The binder, a nanobody, covers a largely helical surface on an HTH cro/C1-type domain-containing protein from Shewanella, where greasy side chains mix with charged and polar ones. All structures and binding effects here are computed rather than measured, and they may be mistaken.

Target sequence: MSNDVLKNIESLESQLLDSLKQLNEVKSELNRSLYKAKYQSLYEISNTAELGKLLSEFRAKERIEVSDIALHSDASRGTITRVLDDPKGTSIATVISVVEALGGKLCIVK

Starting nanobody: DVQLVESGGGLVQPGGSLRLSCAASESIIHIKYLAWYRQGPGEQRELVAVIDSEGRTNYADSVKGRFTISRDNAKNMVYLLMSNLRPEDTAVYYCNRSAAGPWGQGTQVTVSS

Predicted structure:
């Protein structure tokens, strides 16, 4: 009898943990949807590597040639390749021009 | 969003000249980059020329010395003057502020005898 009660408690605890995980997943999805509704195509980045990854995804989705970005930005192909990997160490002016060449905009939200 | 509408395309003989126009729906003075792209039959779209807000220009190698991009901020216009046209310049030409969509209808340029 006490062993059965303990197993029931453990089962309920497992179910609560699963429910909390599902709730957190739903809350995360809702927050992303609210951001998209408020800021249409707004992307949050926490560091330069995340920016590089995002820009690479934009280029791949639109099938944009690196040479076109280079011409648009008046920068070398090597510079564009570094920005698309991780713009760490690249001037902010160059980073902004690459973002704009890919149809994006850098924004500050307070 | 600014809308950009291309015009001025047509049929022209090899060696001829043509000027394309791009009319903007709002002021372009704050738009850093404006560019012309083209897409030939069965080909990928390619950048032809770009001009920045300070008037600096850059061109694809295939058109250097033959094409000139310009902008008129007072008229909200971007132009592409095409000289010494060749059959390989046959394409739909697009005006855009970036390499990404959306794209307008474009204007057809056909170079043939």
């Amino acid at each position: 009898m006490s062993n059965d009660v303990l197993k029931n408690i453990e089962s309920l605890e497992s179910q609560l943990l699963d429910s909390l995980k599902q709730l957190n997943e739903v809350k995360s999805e809702l927050n992303r949807s609210l951001y998209k509704a408020k800021y249409q195509s707004l992307y949050e980045i926490s560091n330069t590597a995340e920016l590089g990854k995002l820009l690479s995804e934009f280029r791949a989705k639109e099938r944009i040639e690196v040479s076109d970005i280079a011409l648009h930005s008046d920068a070398s192909r090597g510079t564009i390749t570094r920005v698309l990997d991780d713009p760490k160490g690249t001037s902010i002016a160059t980073v902004i021009s690459v973002v704009e060449a890919l149809g994006g905009k850098l924004c500050i939200v307070k | 969003d600014v809308q950009l509408v291309e015009s001025g395309g047509g049929l022209v003989q090899p060696g001829g000249s043509l000027r394309l126009s791009c009319a903007a729906s709002e002021s372009i003075i704050h738009i850093k980059y404006l560019a012309w792209y083209r897409q030939g039959p069965g080909e990928q779209r390619e950048l032809v020329a770009v001009i920045d807000s300070e008037g600096r220009t850059n061109y694809a190698d295939s058109v250097k010395g033959r094409f000139t991009i310009s902008r008129d901020n007072a008229k909200n216009m971007v132009y592409l003057l095409m000289s010494n046209l060749r059959p390989e310049d046959t394409a739909v030409y697009y005006c855009n502020r970036s390499a990404a969509g959306p794209w307008g209808q474009g204007t057809q340029v056909t170079v043939s005898s």

Residues are numbered sequentially along each chain, not by an antibody scheme. At the start, the binder's Y33, L47, V50 and N58 gather around the target's L71 and H72, while its CDR3 loop meets the target's E62, I64 and A101. Each variant is compared with the parent sequence, the best design so far.

## Position 97

What does R to H at position 97, in CDR3, do?

Result: Predicted binding is reduced. The arginine grazes target H72 and E100, while histidine reaches only H72. A long, positive side chain may suit the acidic E100 better.

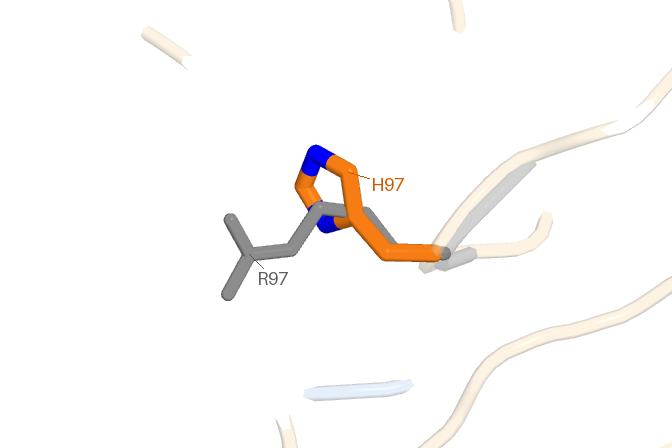
R to H at position 97, with the old side chain gray and the new one orange; target residues, blue in these close-ups, are too distant to appear here. Throughout, dashed lines are the polar contacts of just the one model drawn; the text counts only contacts that most of the models share.

## Positions 98 and 99

How does CDR3 take S to I at position 98 and A to V at position 99?

Result: Predicted binding is much weaker, and no reliable pose emerges. In the parent, S98 skims target H72, E100, A101 and G103, and A99 forms a backbone hydrogen bond with target A101. Either branched replacement could crowd this close approach.

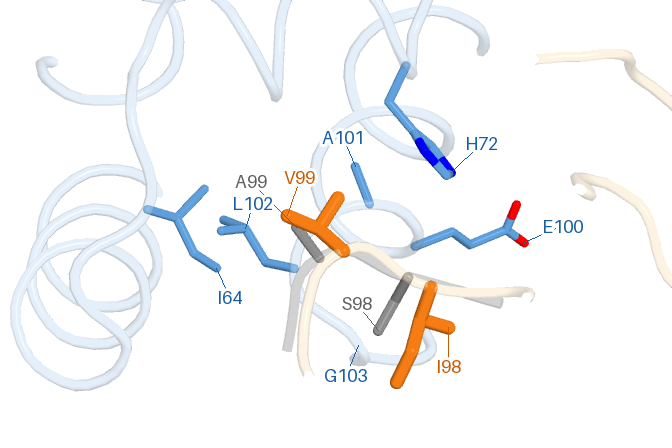
S to I at position 98 and A to V at position 99, near target I64, H72 and A101.

## Position 98

What about S to K at position 98 alone?

Result: Predicted binding falls sharply, again without a dependable pose. Lysine might have paired with target E100, but the likelier reading is that serine's place has little room for a long side chain.

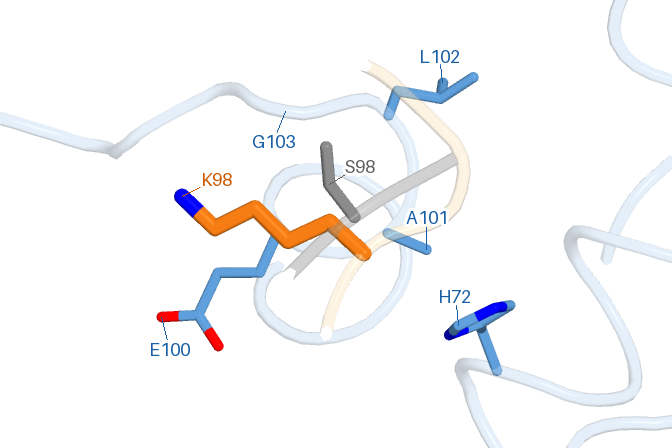
S to K at position 98, near target H72, E100 and A101.

## Positions 33, 100 and 101

What follows from Y to I at position 33, A to D at position 100 and G to R at position 101?

Result: Predicted binding is greatly reduced, leaving the pose uncertain. The parent's Y33, in CDR1, rests against target H72 and S97, and its A100 and G101 lie by target E62. Aspartate could repel that glutamate, but the mutations cannot be judged separately.

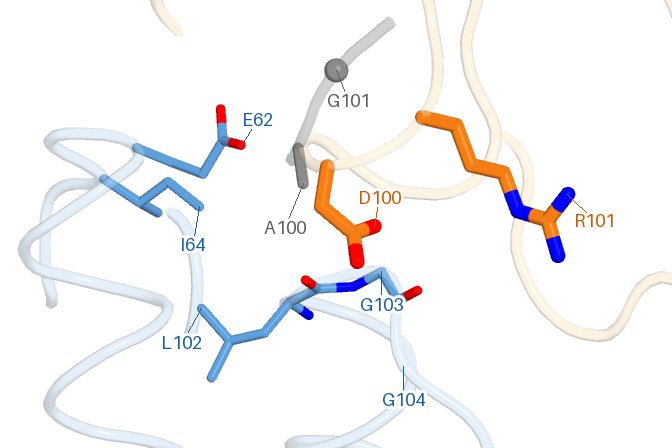
A to D at position 100 and G to R at position 101, overlaid on the parent's pose near target E62 and I64.

## Position 55

Does G to L at position 55, in CDR2, matter?

Result: Predicted binding is essentially unchanged. Neither residue keeps in contact with the target, so the added greasy surface has no partner.

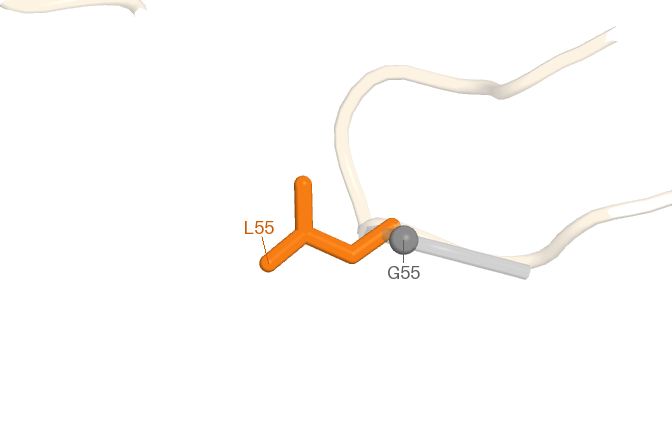
G to L at position 55, with no target residue near enough to show.

## Positions 98 and 100

How do S to Y at position 98 and A to I at position 100 fare?

Result: Predicted binding is far weaker, with no trustworthy pose. Crowding at binder position 98 would fit the earlier variants, though replacing the alanine beside target E62 may contribute.

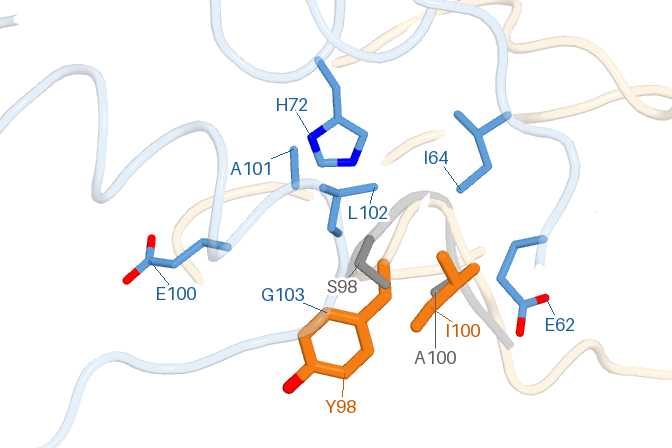
S to Y at position 98 and A to I at position 100, near target E62, H72 and A101.

## Positions 33, 59 and 97

What happens with Y to F at position 33, Y to D at position 59 and R to I at position 97?

Result: The variant has weaker predicted binding. Phenylalanine stays against target H72 but, lacking the hydroxyl, no longer meets target S97. Isoleucine gives up arginine's light touch on target E100, and CDR2 position 59 only brushes target L71 either way. The lost polar contacts may share responsibility.

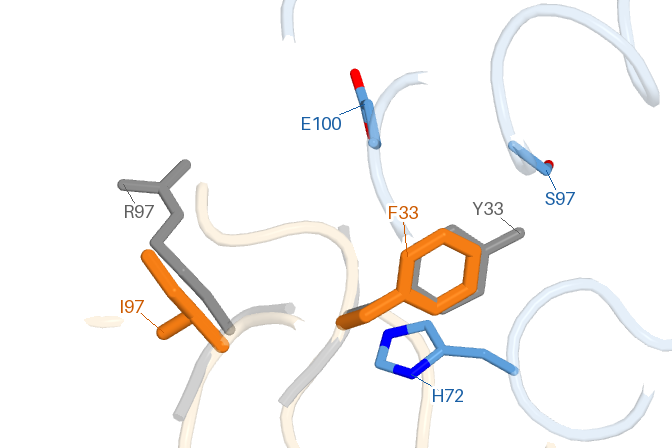
Y to F at position 33 and R to I at position 97, with target H72, S97 and E100.

## Positions 58, 99 and 100

What comes of N to D at position 58, A to S at position 99 and A to F at position 100?

Result: Predicted binding drops steeply, and the binder cannot be placed reliably. The parent's N58, in CDR2, hydrogen bonds to target D74 and the backbone of L71. Aspartate would bring like charges together there, although either CDR3 mutation could also matter.

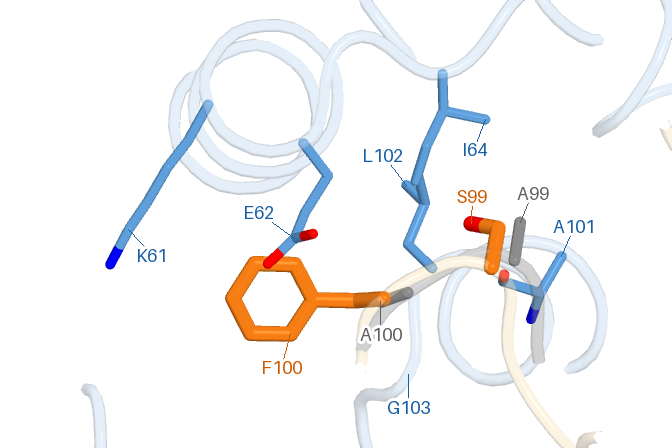
A to S at position 99 and A to F at position 100, overlaid on the parent's pose near target E62, I64 and A101.

## Positions 99 and 101

What do A to L at position 99 and G to P at position 101 do?

Result: Predicted binding is improved, and this variant becomes the parent sequence. Leucine keeps alanine's contact with target I64 and its backbone bond to target A101, while also nestling against D68, I69, H72 and A101. Proline presses on target E62, which binder A100 releases. Filling a partly greasy hollow and stiffening the loop could both help.

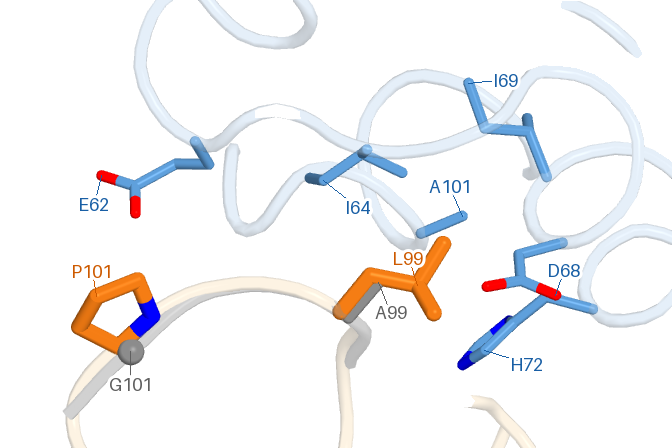
A to L at position 99 and G to P at position 101, with the old binder overlaid on the new pose by target E62, I64, I69 and H72.

## Position 33

How does Y to K at position 33 change things?

Result: Predicted binding is much stronger, so the lysine is carried forward. Tyrosine's packing and hydrogen bond with target S97 give way to a hydrogen bond to the backbone of target H72, against which the lysine also lies. Its positive charge plausibly suits the exposed carbonyls at a helix end.

Elsewhere, binder K32 gains a salt bridge with target E100, and binder L47 a backbone hydrogen bond to target D68. Binder Y37 and N58 lose their bonds to target H72 and the L71 backbone, respectively.

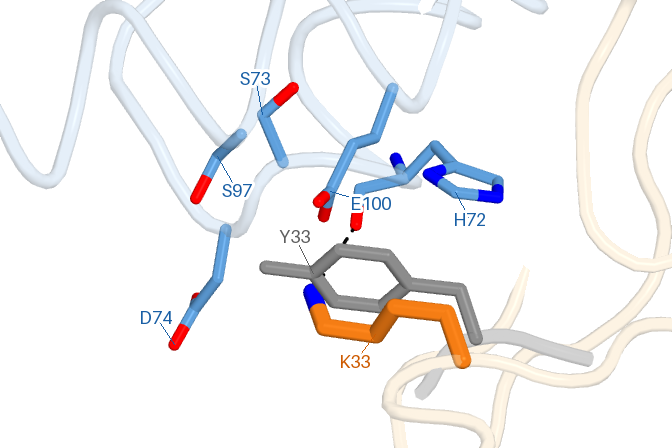
Y to K at position 33, with target H72, S73, D74, S97 and E100.

## Positions 59, 97 and 99

What is the effect of Y to R at position 59, R to Y at position 97 and L to I at position 99?

Result: Predicted binding is greatly reduced. Position 59 still grazes target L71, position 97 retains the parent's backbone hydrogen bond to target H72, and isoleucine meets the same residues as leucine. The contacts do not explain the drop.

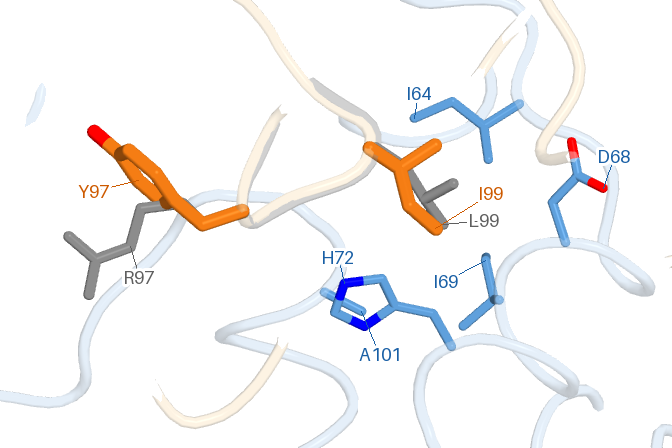
R to Y at position 97 and L to I at position 99, by target I64, I69 and H72.

## Positions 33 and 99

What about K to T at position 33 with L to M at position 99?

Result: Predicted binding is much weaker. Methionine keeps leucine's partners, but threonine touches target H72 without bonding to its backbone. The binder's K32 salt bridge and L47 hydrogen bond vanish, while its Y37 and N58 bonds return. This reversal points toward the missing lysine without isolating it.

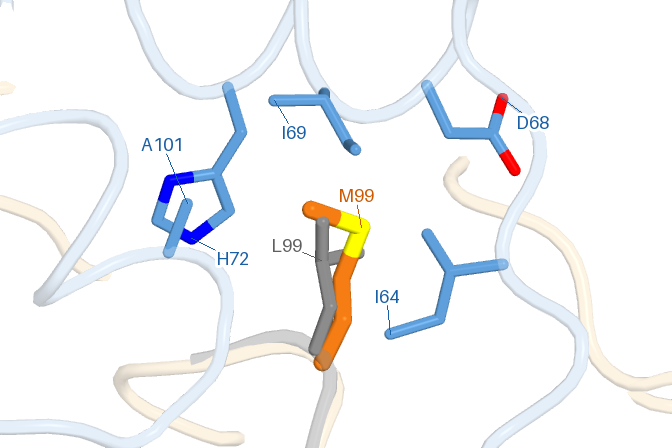
L to M at position 99, among target I64, D68, I69, H72 and A101.

## Positions 33, 59 and 102

How do K to N at position 33, Y to R at position 59 and P to Q at position 102 play out?

Result: A large reduction in binding is predicted. Asparagine also misses the target H72 backbone, perhaps for lack of reach. Binder K32 trades target E100 for a hydrogen bond to S97, and binder L47 loses its bond to D68. In CDR3, glutamine abandons proline's contact with target Y35, while position 59 stays marginal.

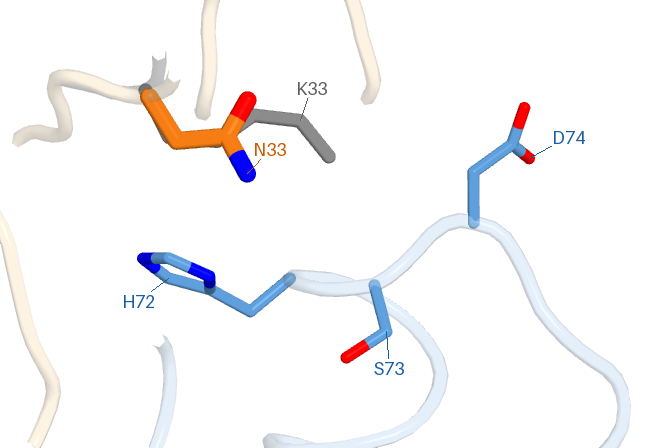
K to N at position 33, beside target H72, S73 and D74.

## Position 56

Does R to Y at position 56, in CDR2, make a difference?

Result: Predicted binding stays about the same, and the parent is kept. Neither side chain settles against the target.

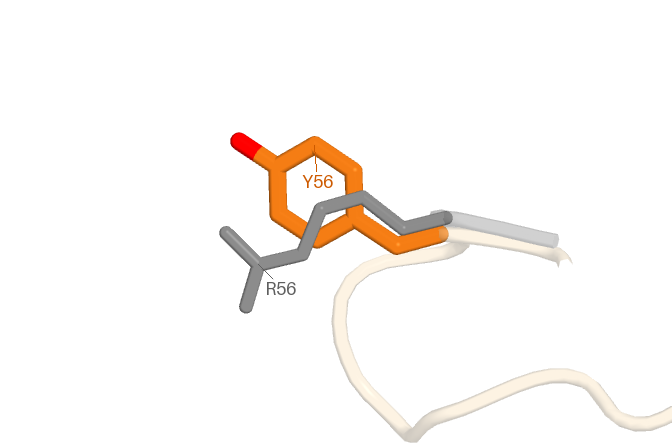
R to Y at position 56, with no target residue within drawing range.

## Positions 50 and 98

What do V to I at position 50 and S to G at position 98 bring?

Result: Predicted binding is far weaker. Isoleucine, in CDR2, leans more firmly on target H72 than valine does. Glycine, however, loosens the contact serine now makes with target A101, and binder K32 stops packing against target E100. A floppier CDR3 or crowding at H72 could be responsible.

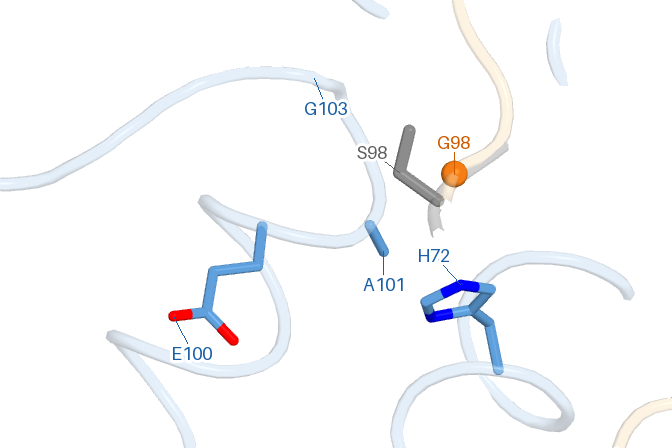
S to G at position 98, near target H72, E100, A101 and G103.

## Positions 56, 58 and 100

What happens with R to Y at position 56, N to R at position 58 and A to W at position 100?

Result: Predicted binding is stronger, and all three mutations enter the parent sequence. Where alanine only skimmed the surface, tryptophan spreads over target Y39, F58, E62, L102 and G103, a largely hydrophobic patch suited to a broad ring. Arginine exchanges asparagine's L71 packing and D74 hydrogen bond for bonds to the target's L71 and H72 backbone, and lies against acidic D74. Binder L99 loses touch with H72.

Y56 makes no steady contact and was neutral alone, so the gain probably comes from one or both of the others.

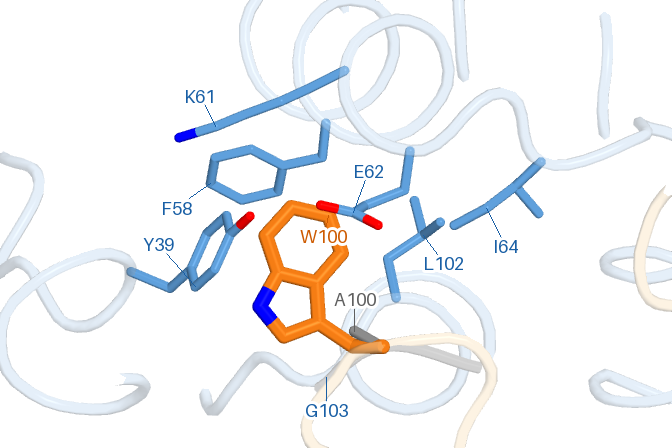
A to W at position 100, with target Y39, F58, E62, L102 and G103.

## Position 101

What does P to S at position 101 do?

Result: Predicted binding is greatly reduced. Proline sits against target Y35 and E62, whereas serine holds no contact. Binder W100 slips off target L102 and G103 and hydrogen bonds to E62, while binder L99 regains H72. Proline therefore seems both to touch the target and to position the tryptophan.

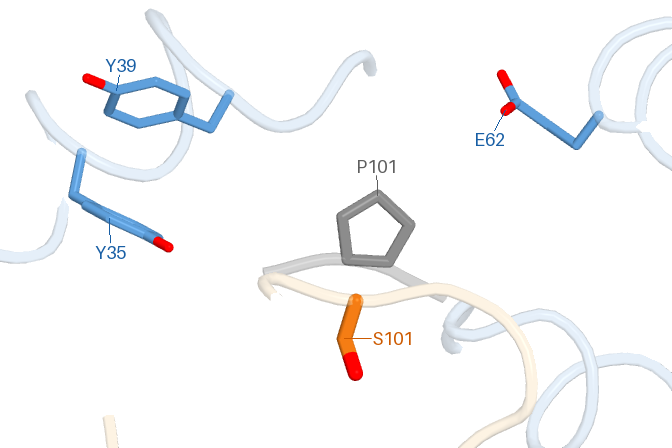
P to S at position 101, near target Y35, Y39 and E62.

## What this target wants

The best design carries K33, Y56, R58, L99, W100 and P101. Its predicted binding is much stronger than the starting nanobody's, with a confidently modelled interface.

Final sequence: DVQLVESGGGLVQPGGSLRLSCAASESIIHIKKLAWYRQGPGEQRELVAVIDSEGYTRYADSVKGRFTISRDNAKNMVYLLMSNLRPEDTAVYYCNRSLWPPWGQGTQVTVSS

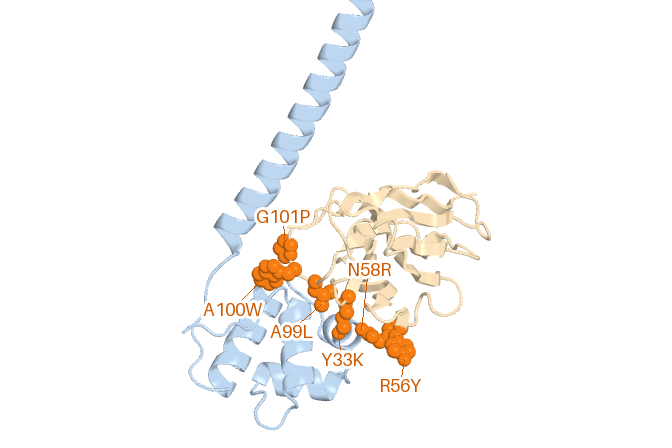
The final complex, with the target pale blue, the binder pale orange and the mutated side chains as orange spheres.

The predictions favor long, positive side chains at binder positions 33 and 58, bonding to the backbone around target L71 and H72. Alongside them, binder K32 pairs with target E100 and binder L47 lies over D68, L71 and H72. The framework's D1 also reaches target K36, and its Q3 reaches S28 and R32.

In CDR3, they favor arginine at 97, a small serine at 98, leucine at 99 against target I64 and I69, tryptophan at 100 over target Y39 and F58, and prolines at 101 and 102 against target Y35. Single mutations support K33, R97, S98 and P101, while the other choices rest on combined changes or contacts.

The predictions argue against enlarging position 98 or giving up the proline at 101 and, less directly, against shortening the lysine at 33. The swaps tried at 55 and 56, away from the interface, make little predicted difference.